# Mutating a minibinder against a YjgF-like protein

The target is a YjgF-like protein.

Target sequence: MSTTVTTHSSLTPVTTENAPAAIGPYSQAVKAGDLVFLSGCIPLVPSTMRIIDGGIVEQTTQALANLKAVLEASGSDVGRVVKTTVFLKNMNDFVIVNGIYAEFFGDHKPARSAVEVARLPKDVLFEIECIASLRN

Starting binder sequence: GLTQTNKNNIKEIKREIAREERTIERLEAAGNSGSKATKEDKALLAQSKRHLKILNRLLKEELAQ

Predicted starting complex, target first:
Amino acid sequence: MSTTVTTHSSLTPVTTENAPAAIGPYSQAVKAGDLVFLSGCIPLVPSTMRIIDGGIVEQTTQALANLKAVLEASGSDVGRVVKTTVFLKNMNDFVIVNGIYAEFFGDHKPARSAVEVARLPKDVLFEIECIASLRN
Amino acid sequence: GLTQTNKNNIKEIKREIAREERTIERLEAAGNSGSKATKEDKALLAQSKRHLKILNRLLKEELAQ
Repeated sequence: MSTTVTTHSSLTPVTTENAPAAIGPYSQAVKAGDLVFLSGCIPLVPSTMRIIDGGIVEQTTQALANLKAVLEASGSDVGRVVKTTVFLKNMNDFVIVNGIYAEFFGDHKPARSAVEVARLPKDVLFEIECIASLRN
Repeated sequence: GLTQTNKNNIKEIKREIAREERTIERLEAAGNSGSKATKEDKALLAQSKRHLKILNRLLKEELAQ
């Protein structure tokens, strides 16, 4: 008999092949009530699990595509994102990141924190997580 | 006048524009040389053109300030 903690039935983990597989002790997202909580998306290409070639422009675009894929697999969408948290290796990238981010969200303006961090997984330049609504 | 932050942003945007222009040039040259453009190459070209559009807009905005 296992004494290992297991996921409570009130929570529903999300998995999709359209975003980078979870390769550690986390889910791509977890649904709780009317909200879904997404793990931080980094610029991995789902089919190869390699960091996308290029710099901040390509990395931001890929990470946002990964976020969108997980949102859709959760039964949510970009327009139902409530809050984002943006992690930058270098705040000097903010204007470029913000331009691509603004195109991605269009007229929708989620709540946001953006911070510079000492280091990101796989030494990527950009990571984003979000909380989104599941309501229609 | 431009602040130091604006000057730094312009420099970075121009660097990224040059990178996208090189990518577009490479992908267009491959298609023009008689090589068959793959579905992936067409997608990359479209993406680079979208990125260039965004970057040119950001450059214009930074220069206006």

All structures and effects on binding described here come from computational prediction, not from laboratory measurement.

## Design 1: I54Y

I54Y causes a large predicted loss of affinity. In the parent, the best design so far, Ile54 of the binder's second helix packs against target Glu103. With the larger, aromatic tyrosine, the binder has no reliable modelled placement, so no new contacts are available to explain the loss. The starting sequence remains the parent.

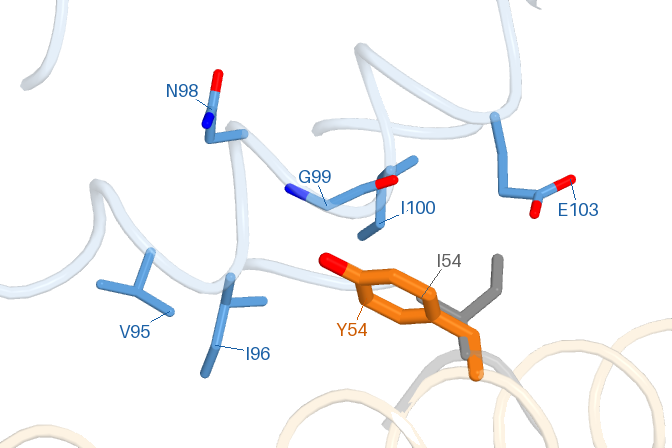
I54Y overlaid on the parent's pose near target Ile96, Gly99, Ile100 and Glu103, with the old side chain gray, the new one orange and target residues blue. The close-ups each come from a single predicted structure, whose polar contacts are dashed; the text follows the consensus of the predictions, so the two can differ.

## Design 2: L44K

Predicted affinity is essentially unchanged by L44K. Binder position 44, in the second helix, makes no persistent contact with the target as either leucine or lysine, which probably explains why adding a charge matters so little. The mutation is not kept.

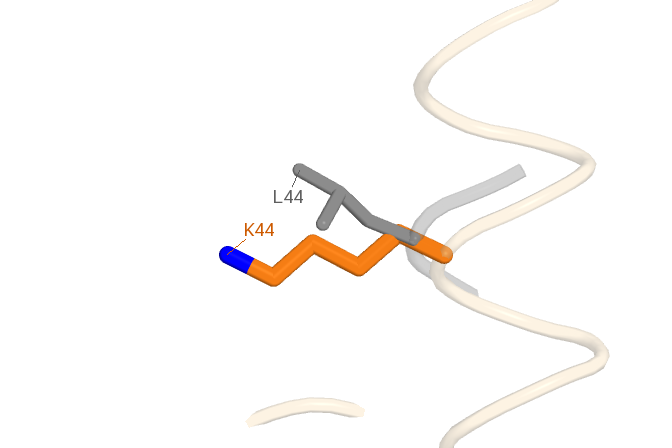
L44K, with no target residue close enough to be drawn.

## Design 3: N9A/E12T/L58K

N9A/E12T/L58K is far inferior by the score. In the parent's first helix, Asn9 rests on target Val95 and Glu12 lies near the similarly charged target Asp93. In its second helix, Leu58 sits against target Gly99. The mutant cannot be placed with confidence, and this design alone cannot tell us which change is responsible. All three are discarded.

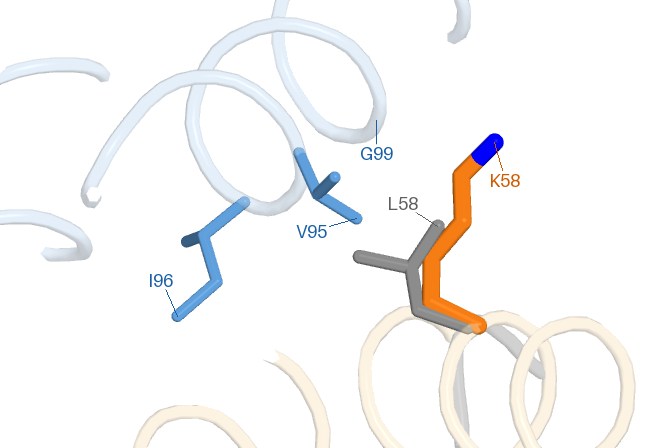
L58K overlaid on the parent's pose beside target Val95, Ile96 and Gly99.

## Design 4: E12D

E12D gives a predicted gain in affinity. The binder's Glu12 holds a negative charge near target Asp93, whereas the shorter Asp12 only grazes target Asn92 and Ile96. Since aspartate is also negative, the likely benefit is that its charge no longer reaches so close to Asp93. The gain comes even though binder Leu55 loses contact with target Ile96. This design becomes the parent.

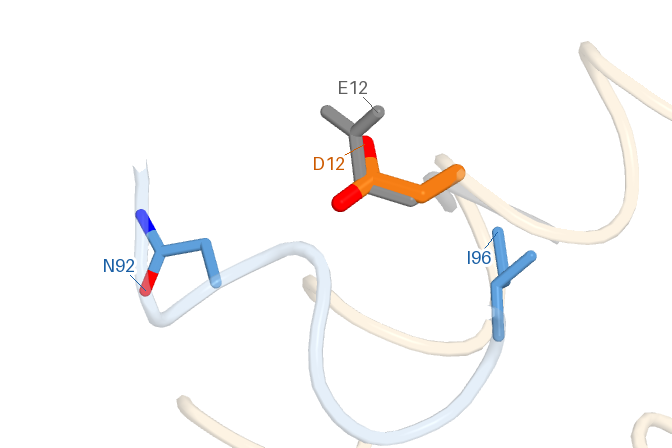
E12D beside target Asn92 and Ile96.

## Design 5: L58K

On its own, L58K is predicted to weaken binding greatly. The parent's Leu58 lies against target Gly99, while the lysine mutant has no dependable pose. Glycine offers no side chain to pair with a charge, so lysine may pay the cost of shedding water and get little in return. This mutation could be enough to account for design 3, and it is dropped.

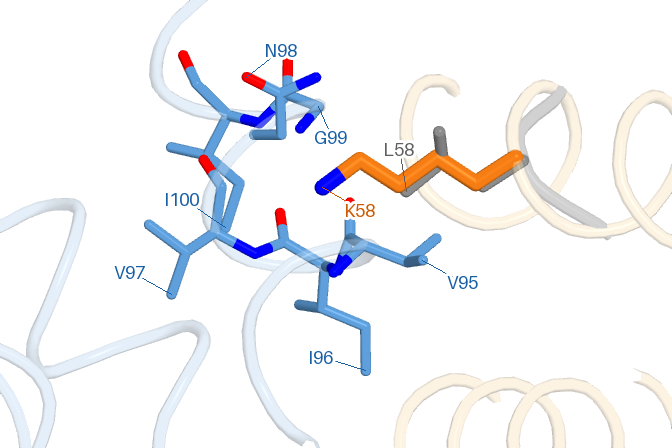
L58K overlaid on the parent's pose beside target Val95 through Ile100.

## Design 6: E20Q

With E20Q, predicted affinity increases. Glu20, in the binder's first helix, lies close to target Glu58, setting two negative charges side by side. Gln20 forms a hydrogen bond to that same residue. Glutamine keeps glutamate's length but is neutral and can donate hydrogen bonds, so it plausibly turns a repulsion into an attraction. The new parent carries E12D/E20Q.

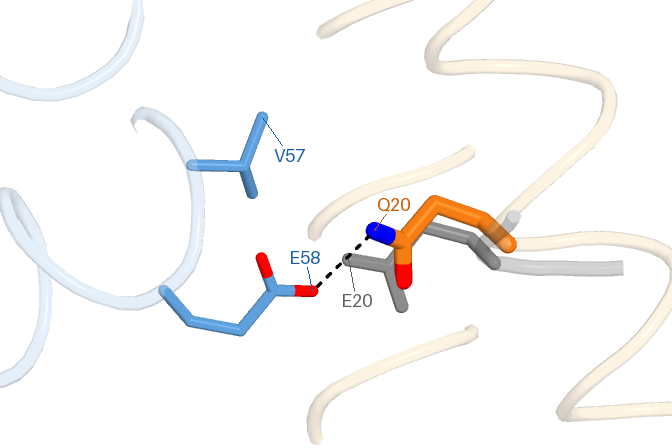
E20Q beside target Val57 and Glu58.

## Design 7: I54Y

Applied to this parent, I54Y again brings a large predicted loss. Binder Ile54 now contacts both Gly99 and Glu103 of the target, and replacing it leaves the placement of the binder uncertain. The contacts do not reveal why. The parent keeps its isoleucine.

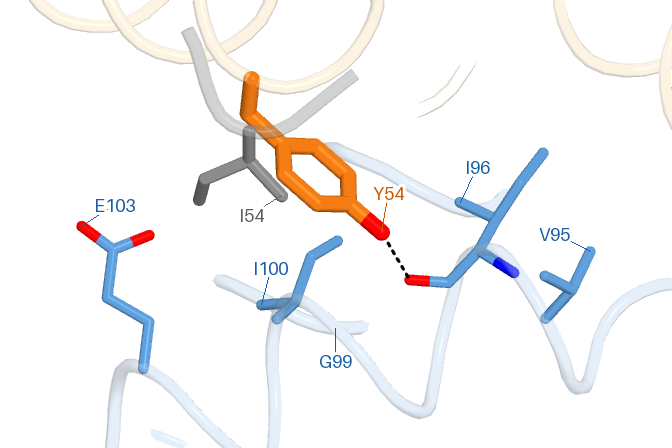
I54Y beside target Val95, Ile96, Gly99, Ile100 and Glu103.

## Design 8: L44K

L44K leaves the current parent's predicted affinity about where it is. As before, neither side chain at binder position 44 engages the target consistently. Two neutral results suggest that this position lies outside the interface, and Leu44 stays.

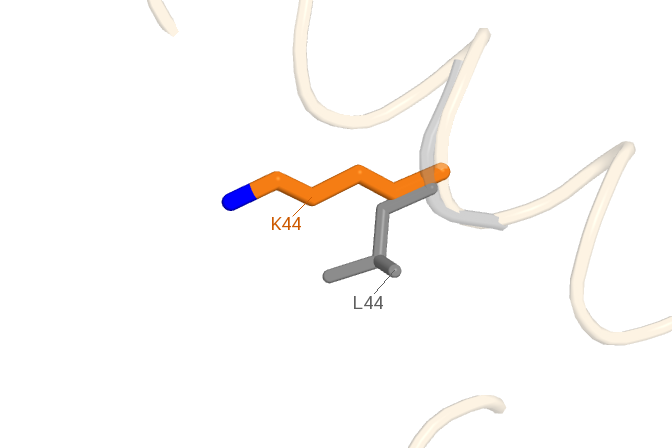
L44K, shown without target residues because none is nearby.

## Design 9: E62Q

By the score, E62Q is on a par with the parent. Glu62, near the end of the binder's second helix, only brushes target Val95, and Gln62 does the same. Unlike the mutation at position 20, this one has no acidic partner to respond to it, which may be why removing the charge achieves little. It is not adopted.

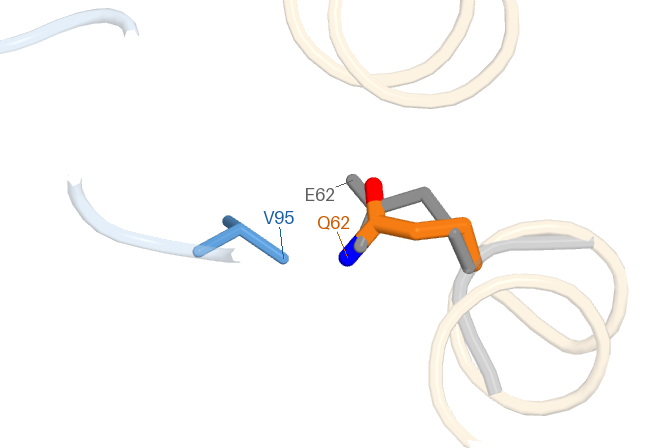
E62Q beside target Val95.

## Design 10: N6Q

N6Q produces no appreciable change in predicted binding. Asn6, early in the binder's first helix, has no lasting contact with the target, and lengthening the amide side chain by one carbon does not create one. The parent is unchanged.

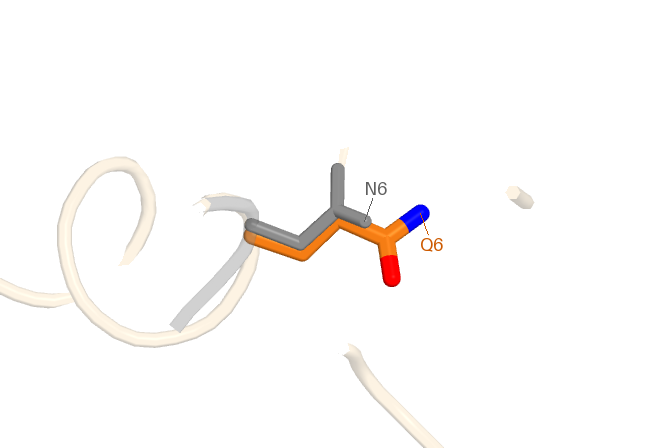
N6Q, with no target residue within drawing distance.

## Design 11: L58H

Predicted affinity decreases sharply with L58H. The contact between binder Leu58 and target Gly99 gives way to a complex that cannot be modelled with confidence. Histidine is more polar and more rigid than leucine, so, taken with L58K, the result suggests that this site prefers a nonpolar, aliphatic side chain. Leu58 is retained.

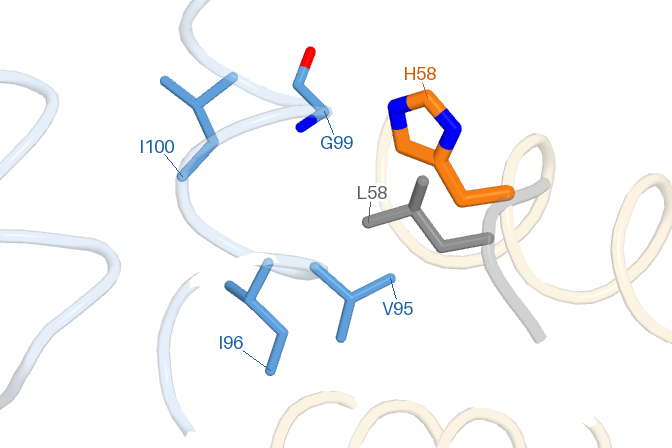
L58H beside target Val95, Ile96, Gly99 and Ile100.

## Design 12: E16K/L55F/R57I

E16K/L55F/R57I results in a large predicted loss. In the parent, Glu16 packs against target Val57 near the acidic Glu58, Leu55 contacts target Val57 and Ile96, and Arg57 forms a salt bridge with target Glu103. The mutant has no trustworthy pose. Lysine might seem a good neighbor for Glu58, but its effect cannot be separated from enlarging a hydrophobic residue and removing a salt bridge. None of the three is kept.

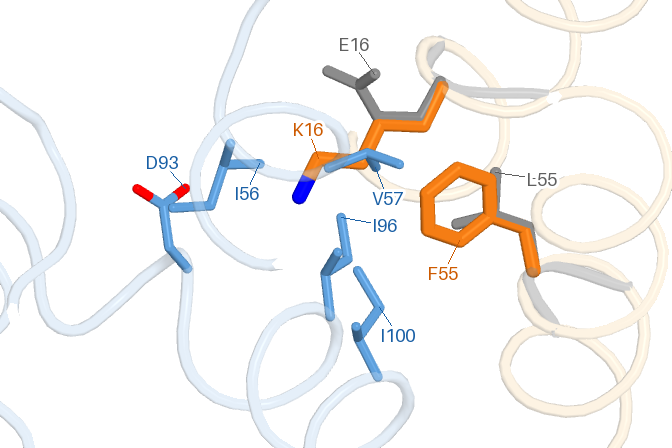
E16K and L55F overlaid on the parent's pose near target Ile56, Val57, Asp93, Ile96 and Ile100.

## Design 13: N9T/D12S/I54Y

N9T/D12S/I54Y is predicted to strengthen binding. Binder Thr9 rests on target Val95, as Asn9 does in the parent. Where Asp12 makes only glancing contacts, the small, neutral Ser12 forms hydrogen bonds to target Asp93 and the backbone of Asn92. Binder Tyr54 keeps isoleucine's contact with target Gly99, trades Glu103 for Ile100, and makes a hydrogen bond to the backbone of Ile96.

The rest of the interface shifts too. Binder Asn8 now meets target Asn92, binder Arg15 forms a salt bridge with target Asp93, and binder Glu16 moves from target Val57 to Ile56. Binder Arg19 loses its salt bridge to target Glu58, and binder His51 loses its hydrogen bond to target Thr61.

I54Y alone gives large predicted losses in designs 1 and 7, so its effect evidently depends on context. The changes in the first helix may let the binder settle where the ring fits, but no single mutation can take the credit. All three join E20Q in the new parent.

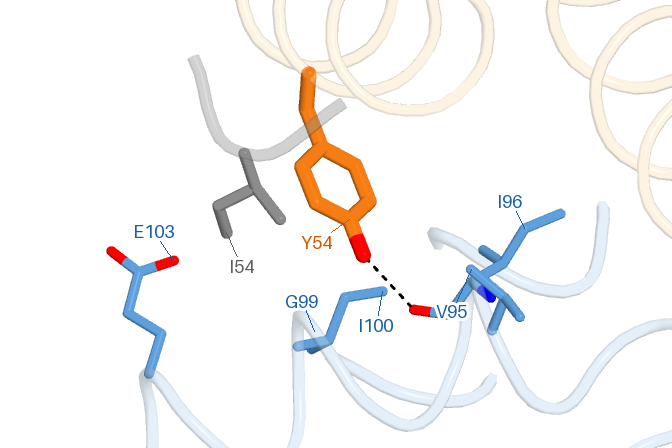
I54Y beside target Val95, Ile96, Gly99, Ile100 and Glu103.

## Design 14: E62K

E62K is inferior to the parent by the score. In this parent Glu62 packs against target Val95, whereas Lys62 makes only marginal contact. Looser packing or the positive charge may be responsible. The neutral result for E62Q, in an earlier parent, suggests that the negative charge itself is not essential. Glu62 stays.

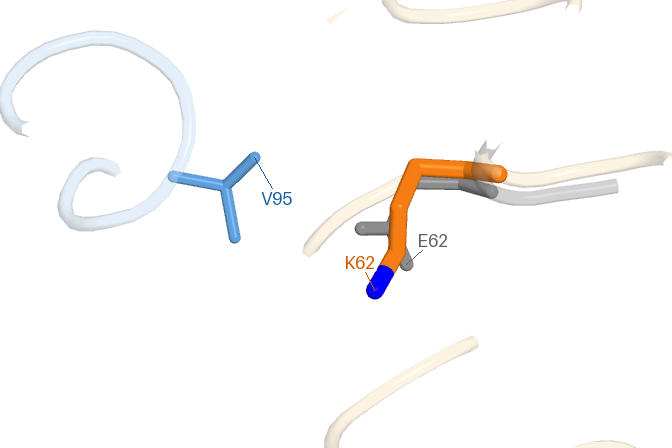
E62K beside target Val95.

## Design 15: S12E

Predicted affinity decreases when S12E restores the binder's original glutamate. Both hydrogen bonds made by Ser12 disappear, and Glu12 instead leans on target Asn92 with its charge near Asp93. The salt bridge from binder Arg15 to target Asp93 is also lost. This single mutation supports the inference from design 4 that a long acidic side chain suits this spot poorly. The parent keeps Ser12.

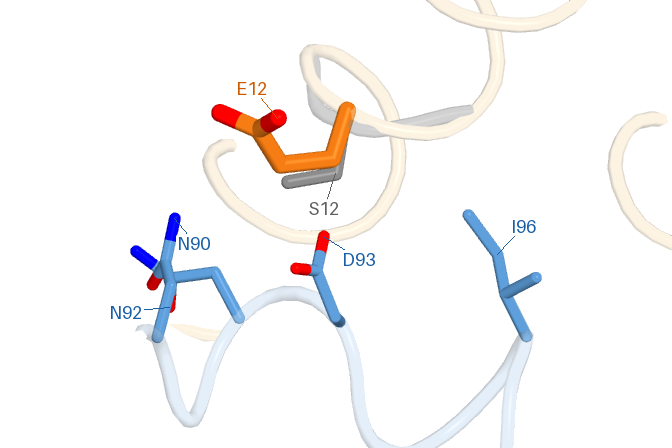
S12E beside target Asn90, Asn92, Asp93 and Ile96.

## Design 16: L58Y

A large predicted loss follows L58Y. The parent's Leu58 now packs against target Val95 and Ile96, and Tyr58 keeps both while adding Gly99. Binder Glu16 gains contacts with target Val57 and Ile96, and binder Tyr54 with target Glu103. However, binder His51 loses its packing and hydrogen bond with target Glu58, and Tyr54 loses its hydrogen bond to the Ile96 backbone.

The bulky ring seems to displace its neighbors, showing that added contacts need not improve a design. Leu58 is kept.

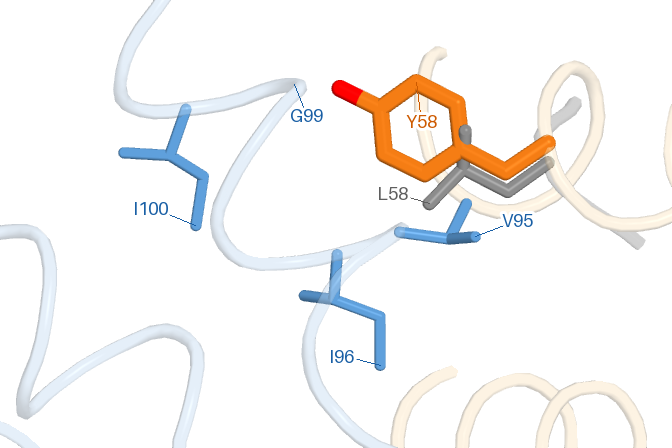
L58Y beside target Val95, Ile96, Gly99 and Ile100.

## Design 17: Q20R

Q20R is predicted to weaken binding substantially. Binder Arg20 replaces glutamine's hydrogen bond to target Glu58 with a salt bridge and also packs against target Val57, while binder Ser12 gains packing with target Asn92. These contacts look favorable and do not explain the loss. An opposite charge is therefore no guarantee of a predicted gain, and Gln20 remains.

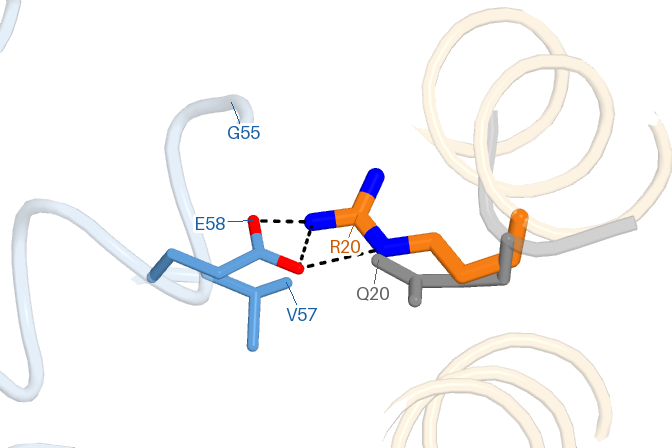
Q20R beside target Gly55, Val57 and Glu58.

## Design 18: L55F

With L55F alone, predicted affinity decreases steeply. Binder Leu55 fits against the hydrophobic Val57 and Ile96 of the target, and the phenylalanine mutant has no convincing placement. Both side chains are nonpolar, so size or shape is the likelier problem. L55F may also contribute to the loss in design 12, although that parent differs. The mutation is discarded.

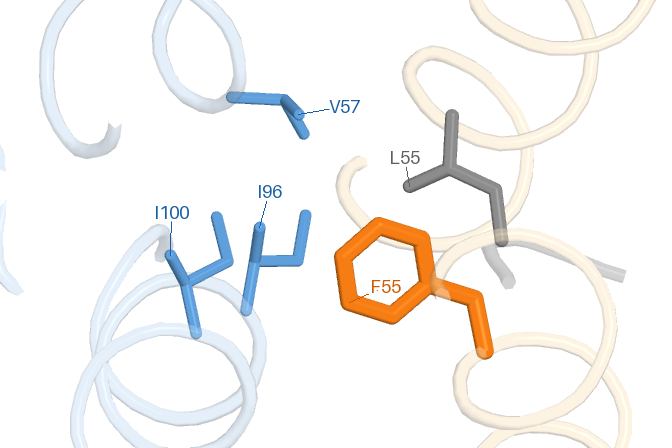
L55F beside target Val57, Ile96 and Ile100.

## Design 19: S12T/R19Y/Q20Y

By the score, S12T/R19Y/Q20Y is far inferior to the parent. In the parent's first helix, Ser12 makes hydrogen bonds to target Asn92 and Asp93, Arg19 lies over the target loop at Gly54 and Gly55, and Gln20 makes a hydrogen bond to target Glu58. The mutant cannot be positioned reliably. Threonine's extra methyl group or the two adjacent rings could crowd the interface, but their effects are not separated here. The parent stands.

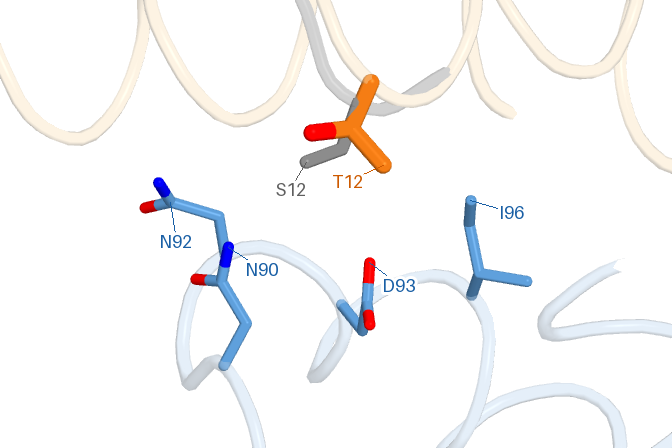
S12T beside target Asn90, Asn92, Asp93 and Ile96.

## The final design: N9T/E12S/E20Q/I54Y

Design 13 is the best overall. It differs from the starting binder by N9T/E12S/E20Q/I54Y, is far superior to it by the score, and has a confidently predicted interface.

Final binder sequence: GLTQTNKNTIKSIKREIARQERTIERLEAAGNSGSKATKEDKALLAQSKRHLKYLNRLLKEELAQ

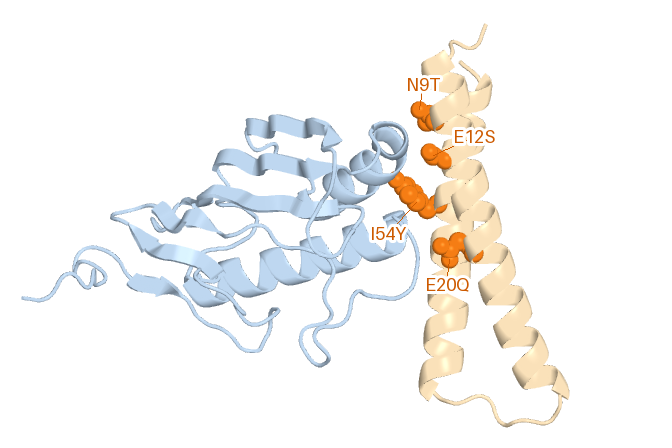
The whole final complex, with the target pale blue, the binder pale orange and the side chains that differ from the start as orange spheres.

## What this target wants from a binder

The predictions favor close hydrophobic packing on target Val57, Val95 and Ile96, supplied by binder Ile13, Leu55 and Leu58, with Thr9 and Glu62 also meeting Val95. The two leucines appear especially sensitive: phenylalanine at 55 and lysine, histidine or tyrosine at 58 each bring large predicted losses. Tyrosine at binder position 54 can cover target Gly99 and Ile100 and bond to the Ile96 backbone, but it is favored only alongside Thr9 and Ser12.

At the target's two acidic residues, Asp93 and Glu58, the predictions favor neutral hydrogen-bonding side chains at binder positions 12 and 20. Small Ser12 serves Asp93, supported by the Arg15 salt bridge, and Gln20 serves Glu58 together with His51. Binder Asn8, Glu16 and Arg19 complete the interface, while the mutations tried at positions 6 and 44 make little predicted difference.

The choices to avoid, according to the predictions, are glutamate at binder positions 12 and 20, arginine at 20, lysine at 62, and bulky or charged replacements for the two interface leucines.